Mutations in a minibinder against a Marivirga rhodanese-like protein

The target was a rhodanese-like domain-containing protein from Marivirga, possibly a single domain of it.

Target sequence: MPNYKNLTIQEFDQGIKENPEAIILDVRTPSEFASGHLEHAVNAPNISEAISSLDPEKEYFVHCRVGGRSAVTAQYLSMKGFKNINNLNDSIDNTSLKLHKSSVKVA

Starting minibinder: MEKEEVKKMFRKLADRFERVFKGNEEMGDIGEIAIEAIKKIKEYIKEAEDEEEKEYFKDYLDALIMFRAIVKEEEE

Folding the sequences together gives this model.
Amino acid sequence: MPNYKNLTIQEFDQGIKENPEAIILDVRTPSEFASGHLEHAVNAPNISEAISSLDPEKEYFVHCRVGGRSAVTAQYLSMKGFKNINNLNDSIDNTSLKLHKSSVKVA
Amino acid sequence: MEKEEVKKMFRKLADRFERVFKGNEEMGDIGEIAIEAIKKIKEYIKEAEDEEEKEYFKDYLDALIMFRAIVKEEEE
């Protein structure tokens, strides 16, 4: 009885296109994120640290590599009162959306 | 086969923890069950024959580690 939806990759990609106000949470490691991530995605590898900065009224699209880590995250957010959580129950590698690489900054 | 077994093990743990969080069940041995699931997934990773399957199991291994941290946080 989870309060979040499990989406196919087609539903996930379409939902992101339909709601540009939605928050995309990428709960993979920073290294995974840097090597290729969705446009506007927020990297949140430690959801308990990130949750205080998240708006519980927003729609969320949560993903990791293949859906395991993101399912834990979706459950956690749902338990904390977030009401509009969508988990990608598929590999992000199957996305039709463009992936972007982050630059590594050397200080 | 093994992928579906792993997904089912995770789902059962997650559903049980939600019932505990809502006050409908006691914590009991959720932590021990999660440890046993981690051990089994590590064996699946060792036996995995291709990279896609290995990455699938590794994601769920990390998911269970996250799950245990969340369970421990809620026990406080």
């Amino acid at each position: 009885m989870p309060n979040y939806k499990n989406l196919t990759i087609q539903e996930f990609d379409q939902g992101i296109k339909e709601n540009p106000e939605a928050i995309i949470l990428d709960v993979r490691t920073p290294s995974e994120f840097a090597s290729g991530h969705l446009e506007h995605a927020v990297n949140a590898p430690n959801i308990s640290e990130a949750i205080s900065s998240l708006d519980p009224e927003k729609e969320y699209f949560v993903h990791c590599r293949v859906g395991g880590r993101s399912a834990v995250t979706a459950q956690y957010l749902s338990m904390k009162g977030f009401k509009n959580i969508n988990n990608l129950n598929d590999s992000i590698d199957n996305t039709s959306l463009k992936l972007h690489k982050s630059s590594v900054k050397v200080a | 086969m093994e992928k579906e077994e792993v997904k089912k093990m995770f789902r059962k743990l997650a559903d049980r923890f939600e019932r505990v969080f809502k006050g409908n069940e006691e914590m009991g041995d959720i932590g021990e069950i999660a440890i046993e699931a981690i051990k089994k997934i590590k064996e699946y990773i060792k036996e995995a024959e291709d990279e896609e399957e290995k990455e699938y199991f590794k994601d769920y291994l990390d998911a269970l580690i996250m799950f245990r941290a969340i369970v421990k946080e809620e026990e406080e």

All structures and binding outcomes described here came from computation, and none was measured.

The first design combined A14S, D59N, I70E and E74N, and was predicted to bind far more weakly than the starting sequence. The model could not place it reliably. In the parent, D59 on the binder's third helix had hydrogen-bonded to the backbone of the target's V66, G68 and R69 and formed a salt bridge with R69. Binder I70 had rested against target Y76, and binder E74 had paired with target K80. Removing both acids and putting a charge in place of isoleucine could each have hurt.

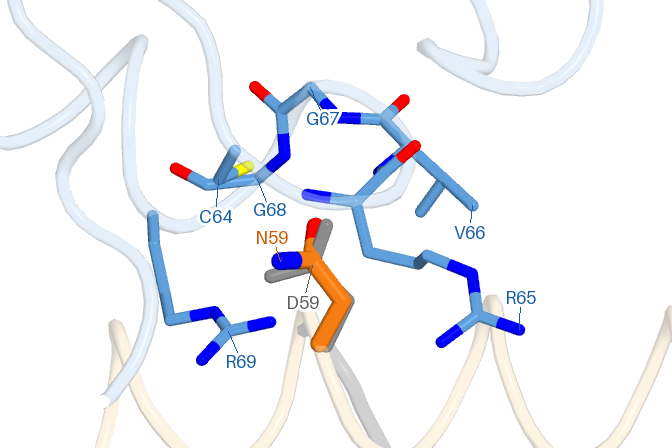
D59N laid onto the parent's pose beside target residues C64 to R69, with the old side chain gray, the new one orange and the target's residues blue. Dashes in these pictures mark polar contacts in a single prediction; only those that persist from model to model count as bonds in the text.

With A14I, D15E, M66F and E73R, the binder was less likely to bind, by the model. I14 lay against the target's A71, V72 and Q75 but lacked alanine's backbone hydrogen bond to Q75, and E15 made no lasting contact. F66 traded target R69 for I47, while R73 hydrogen-bonded to target S48. Binder D59 also lost its packing against R69, so the new contacts may have come at that arginine's expense.

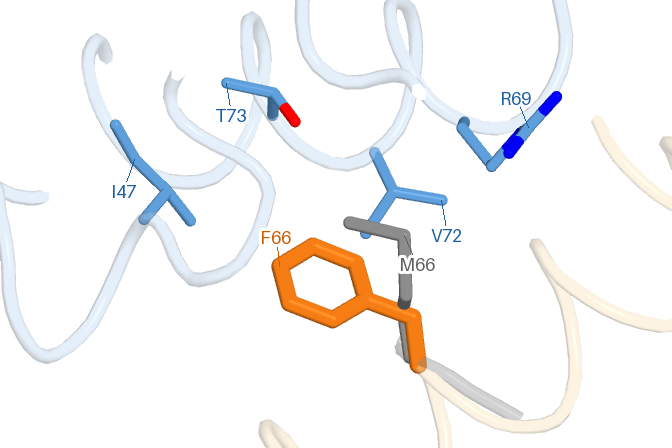
M66F with the target's I47, R69, V72 and T73.

E73K alone left predicted binding about the same, and the starting sequence remained the parent. The glutamate on the third helix had only grazed the target's S48 and Y76, whereas the lysine leaned on S48. Elsewhere the binder gained contacts with target Y76, M79 and K80 but lost one with V66. Tolerance of a charge reversal suggested that position 73 was peripheral.

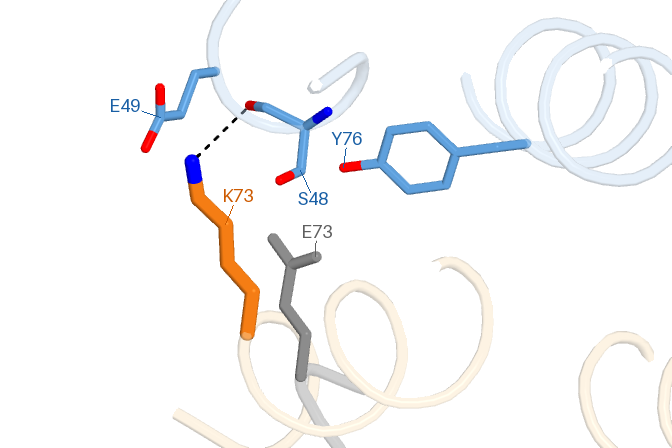
E73K with the target's S48, E49 and Y76.

A design carrying F17L, E55M, Y56A and E73R was much less likely to bind, by the model, and gave no dependable complex. In the parent, the binder's F17 had lain against target M79, E55 had formed a salt bridge with target R65, and Y56 had covered target V66. Shrinking aromatic side chains at both ends of the interface was a plausible cause, though no mutation was isolated.

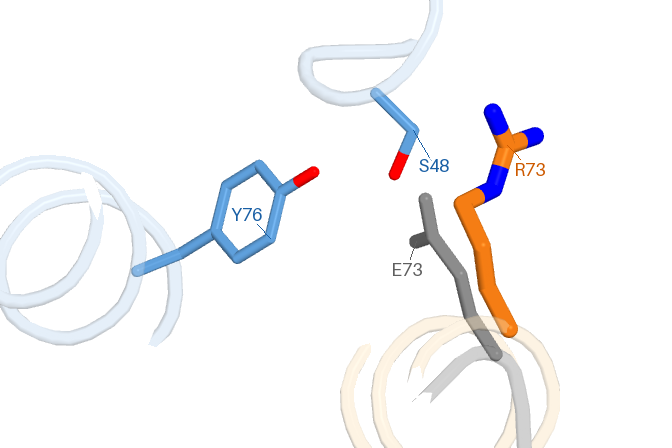
E73R with the target's S48 and Y76.

The single mutation D59P was predicted to weaken binding greatly, and no convincing bound arrangement emerged. The aspartate had engaged the target's loop around V66 and the start of the following helix, where backbone amides and R69 would suit a carboxylate. Proline could offer neither those hydrogen bonds nor the charge, and may also have distorted the binder's third helix.

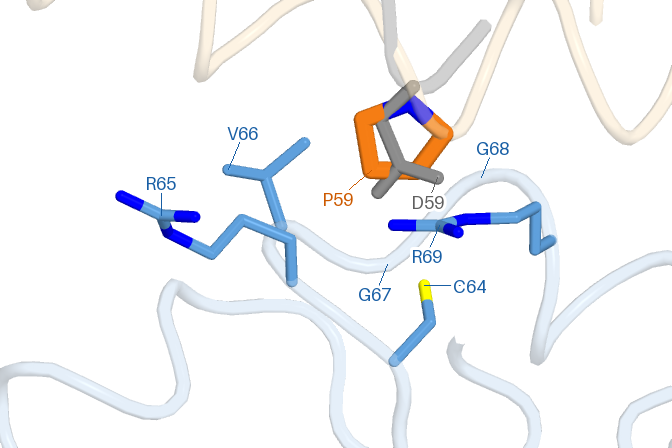
D59P laid onto the parent's pose beside target residues C64 to R69.

Y60I also made the binder much less likely to bind, by the model. The tyrosine on the third helix had lain over the target's G68, but isoleucine held no consistent contact. Binder F10 lost its packing with target A71, and binder D59 its packing with target R69, although binder D62 gained a salt bridge to R69. A long, flat ring probably reached the exposed glycine backbone in a way that a short, branched side chain could not.

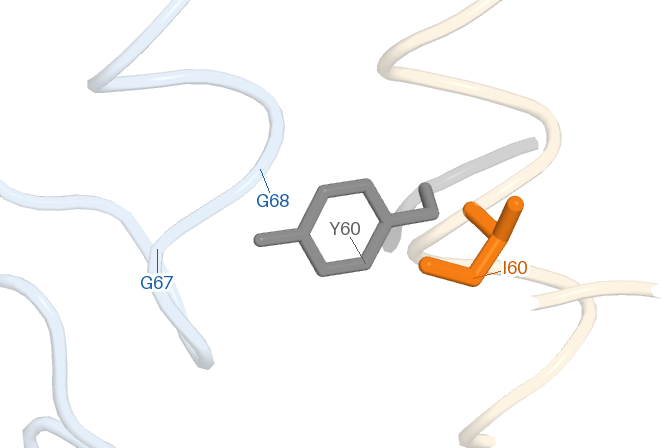
Y60I with the target's G67 and G68.

For F10T, K22R, D59G and D62F together, the prediction was far weaker binding, with no trustworthy placement. On the first helix, the parent's F10 had covered target A71 and V72, while K22 had merely brushed target M1. On the third, D59 and D62 had both met target R69. The design stripped acidic groups from around that arginine and shrank a hydrophobic contact, and either change might have been enough.

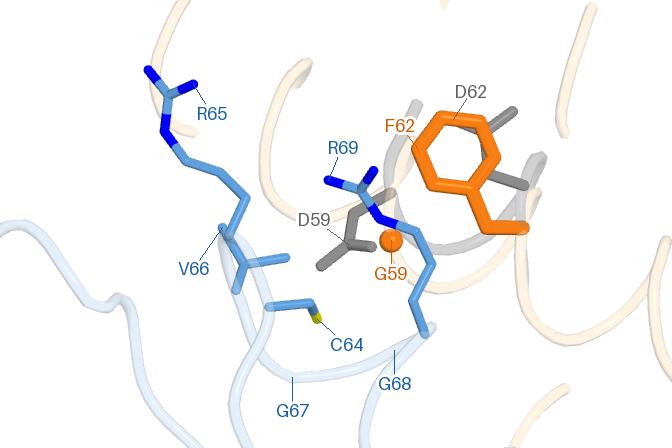
D59G and D62F laid onto the parent's pose beside target residues C64 to R69.

Combining K7Q, A63V, I70V and E73Y left the binder far less likely to bind, by the model, which could not settle on a complex. Binder K7 had hydrogen-bonded to target N89, and binder I70 had touched target Y76. A63, on the third helix, had sat directly against the target's G68 and R69, where a branched valine may have lacked room, although the other mutations could have contributed.

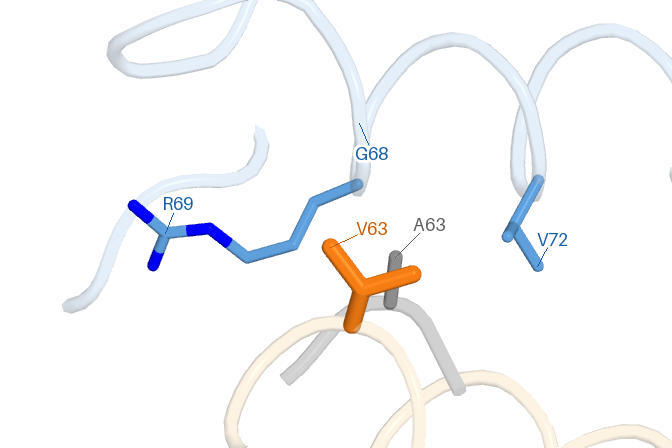
A63V with the target's G68, R69 and V72.

A14M was predicted to bind more tightly and became the parent sequence. The methionine, on the first helix, kept the backbone hydrogen bond to target Q75 and added packing against A71, V72 and Q75 along the target's helix. Binder F10, F67 and E74 also picked up contacts with target G68, V72 and M79, respectively. A flexible, nonpolar side chain apparently filled space that alanine had left empty. Isoleucine had reached the same residues earlier, but without the hydrogen bond and among other mutations.

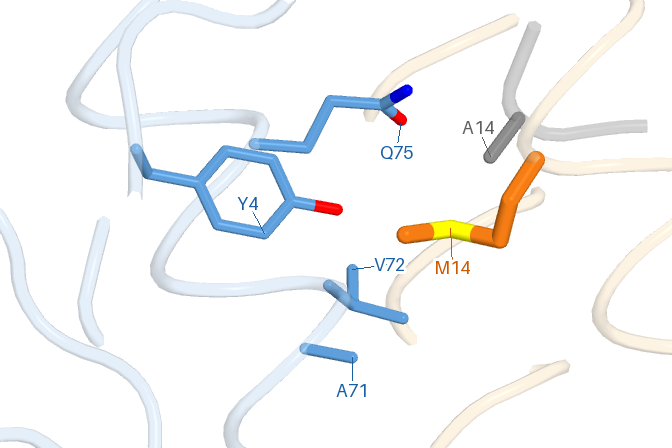
A14M with the target's Y4, A71, V72 and Q75.

On this new parent, F10Y brought a large drop in predicted binding. The tyrosine still lay against the target's A71 and V72 and added hydrogen bonds to the backbone of G68 and V72, but lost phenylalanine's packing against G68. Burying a hydroxyl in this snug, largely nonpolar spot may have cost more than the hydrogen bonds returned.

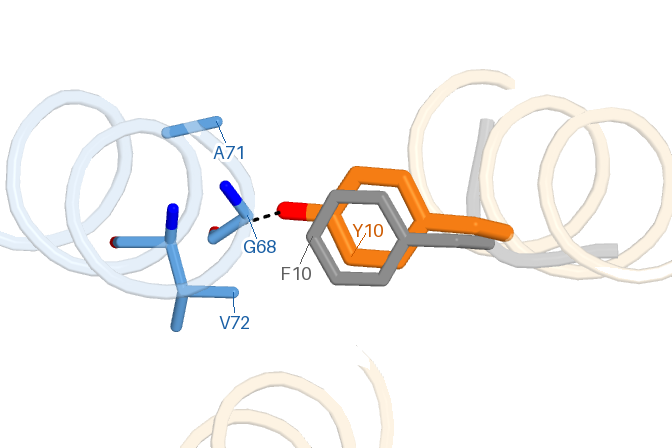
F10Y with the target's G68, A71 and V72.

With A63G, the binder was about as likely to bind as its parent, by the model, and the mutation was not kept. Alanine had pressed against the target's G68 and R69, whereas glycine only skimmed these and V72. Binder F10 also lost contact with target A71. The methyl group therefore seemed to contribute little.

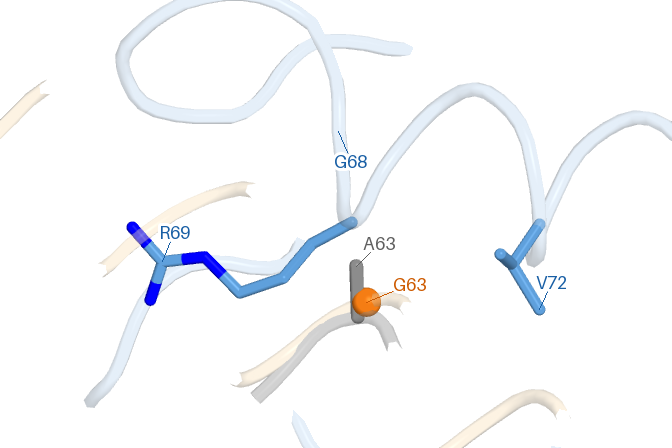
A63G with the target's G68, R69 and V72.

The pair E18I and A63V was predicted to bind far more weakly, and its position on the target was uncertain. Binder E18, on the first helix, had touched target P2, while binder A63 had sat against target G68 and R69. A63V had now appeared in two poorly ranked designs, which pointed to crowding there without clearing E18I.

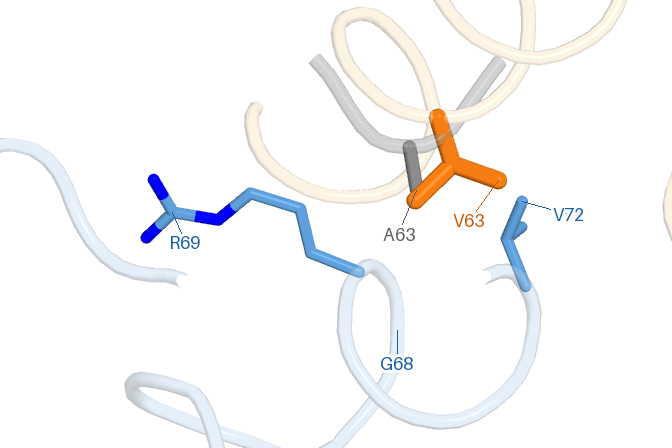
A63V, from the design that also carried E18I, with the target's G68, R69 and V72.

A63F by itself made binding much less likely, by the model, and yielded no reliable complex. Where alanine had fitted against the target's G68 and R69, a phenyl ring would probably have held the binder's third helix away from the surface. This supported the idea of a size limit at position 63.

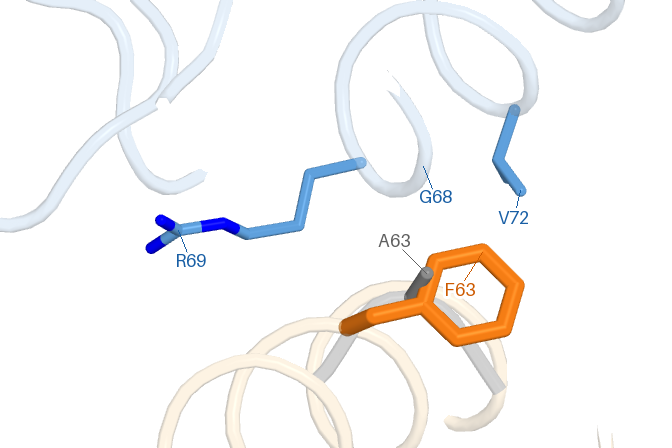
A63F with the target's G68, R69 and V72.

Predicted binding was also far weaker with A63E. The glutamate still touched the target's G68 and R69, but the binder sat differently. Binder F10 lost target G68 and A71, and binder M14 lost A71, while the third helix gained contacts with target R65, S48 and Y76. Even a charge complementary to R69 apparently could not make up for the extra bulk.

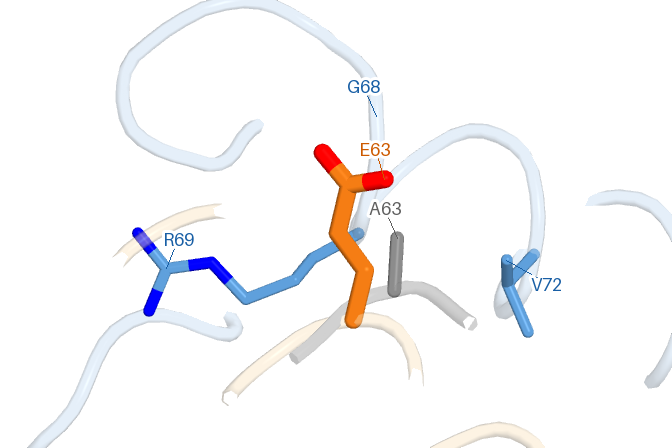
A63E with the target's G68, R69 and V72.

E18L and E55L together made the binder more likely to bind, by the model, and both were carried forward. L18 gave up glutamate's packing against target P2 for light contact with M1, P2, Q75 and M79. L55 replaced the salt bridge to target R65 with packing against it. Binder D59 gained a hydrogen bond to the R65 backbone and binder K7 regained one to target N89, while binder F67 lost target V72. Leucine suits helices and could have nestled against the arginine's aliphatic stem, but neither mutation was tested alone.

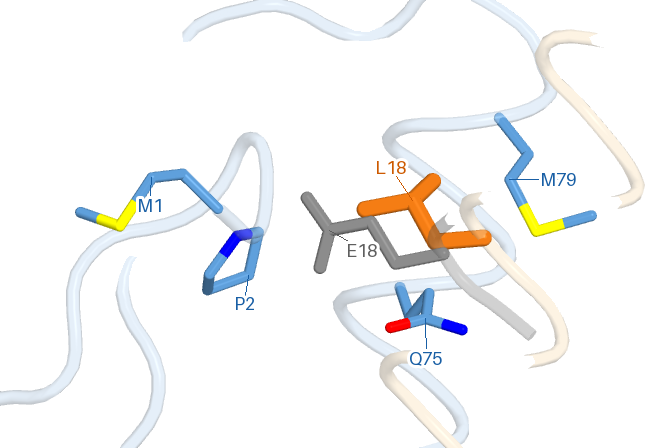
E18L with the target's M1, P2, Q75 and M79.

G31Y was predicted to bind more weakly than this new parent. The position lay on the binder's second helix, and neither glycine nor tyrosine kept any regular contact with the target. The contacts did not explain the result, though the large ring may have disturbed the binder's own fold.

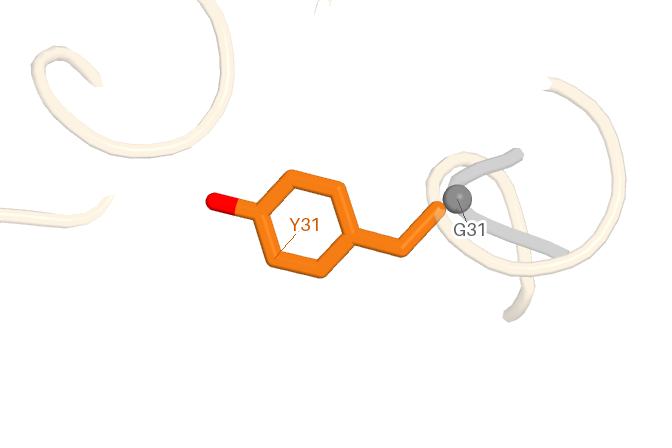
G31Y, with no target residue close enough to be drawn.

A design with F10L, R11A, F21H and A63G was predicted to bind more tightly and became the parent sequence. L10 kept the target's G68 and V72 but let go of A71, and H21 lay against target M79 as phenylalanine had. Position 11 stayed clear of the target, and G63 again made only glancing contact. Binder D59 added a hydrogen bond to the backbone of target G67, and binder F67 recovered target V72. Smaller side chains at 10 and 63 may have let the helices settle closer, but A63G alone had been neutral in an earlier parent, and no one mutation could be credited.

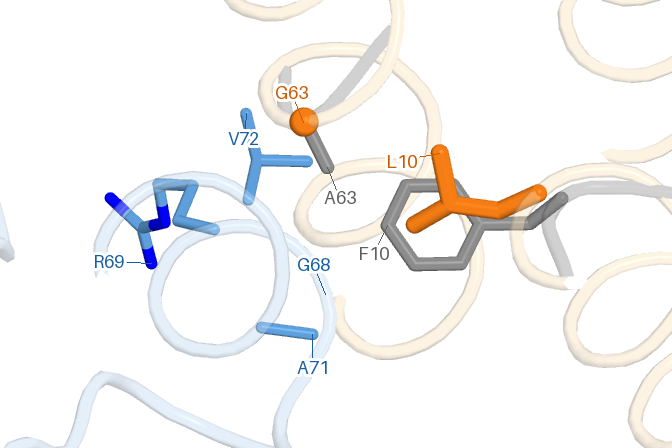
F10L and A63G with the target's G68, R69, A71 and V72.

D59R sharply reduced the likelihood of binding, by the model. The aspartate had nestled against the target's C64, V66 and R69, hydrogen-bonded to the backbone of R65, V66, G67 and R69, and formed the salt bridge with R69. Arginine only grazed V66 and R69. A long, positive side chain was presumably a poor match for a loop offering hydrogen-bond donors and flanked by arginines.

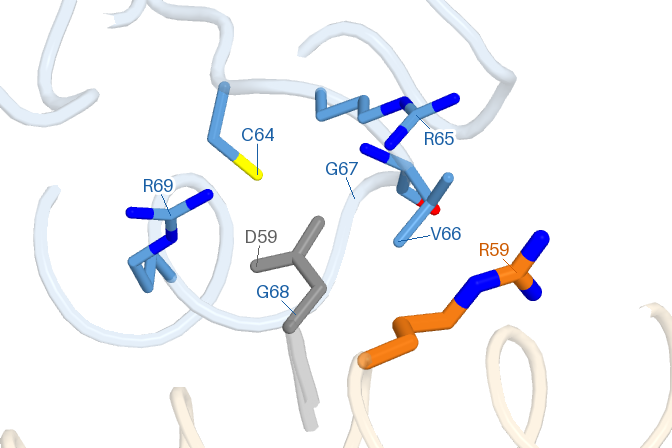
D59R with target residues C64 to R69.

Introducing F17I, L55H, Y60F and E74R gave far weaker predicted binding and no credible bound arrangement. In the parent, binder F17 had met target M79, L55 had met target R65, and Y60 had covered target V66 and G68, while E74 had only brushed target M79. The changes at 55 and 74 could have added positive character near the target's R65 and K80, and those at 17 and 60 altered established aromatic contacts. Their effects could not be separated.

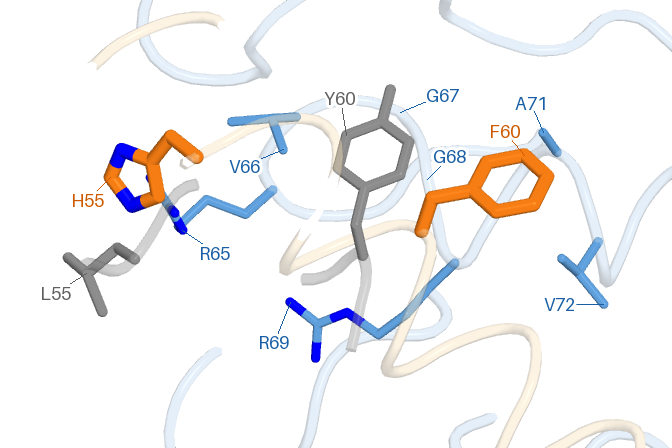
Y60F and L55H with target residues R65 to R69, A71 and V72.

The best design overall carried F10L, R11A, A14M, E18L, F21H, E55L and A63G. It was predicted to bind far more tightly than the starting sequence, and its interface was modelled with confidence.

Final sequence: MEKEEVKKMLAKLMDRFLRVHKGNEEMGDIGEIAIEAIKKIKEYIKEAEDEEEKLYFKDYLDGLIMFRAIVKEEEE

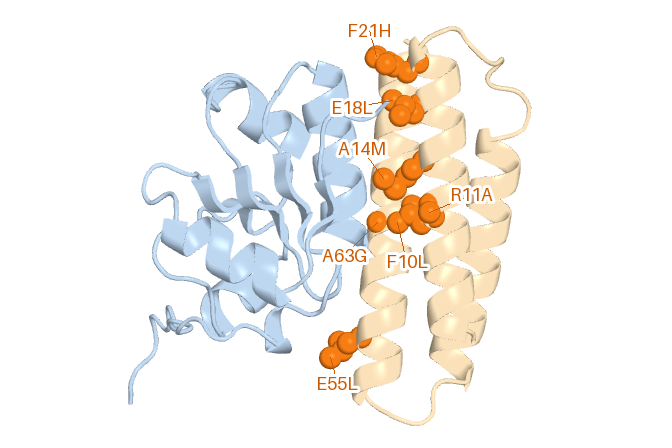
The whole final complex, with the target pale blue, the binder pale orange and the side chains that differ from the start as orange spheres.

Above all, the predictions favored an aspartate at binder position 59, hydrogen-bonded to the backbone of the target's R65 to R69 stretch and paired with R69. Every design that replaced it fared far worse. Around it, they favored tyrosine at 60 over target V66 and G68, and alanine or glycine at 63. In the final model, binder L55 and Y56 covered target R65 and V66, while binder D62 and M66 flanked target R69.

Along the target's helix, the predictions favored nonpolar side chains of suitable size: leucine or phenylalanine at binder position 10 against target G68 and V72, and methionine at 14 against target A71, V72 and Q75. Binder F17 and H21 on target M79, F67 on target V72 and I70 on target Y76 extended that surface, though none was tested alone. The changes to avoid, by the model, were loss of the aspartate at 59, anything bulkier than alanine at 63, tyrosine at 10, isoleucine at 60 and tyrosine at 31, away from the interface.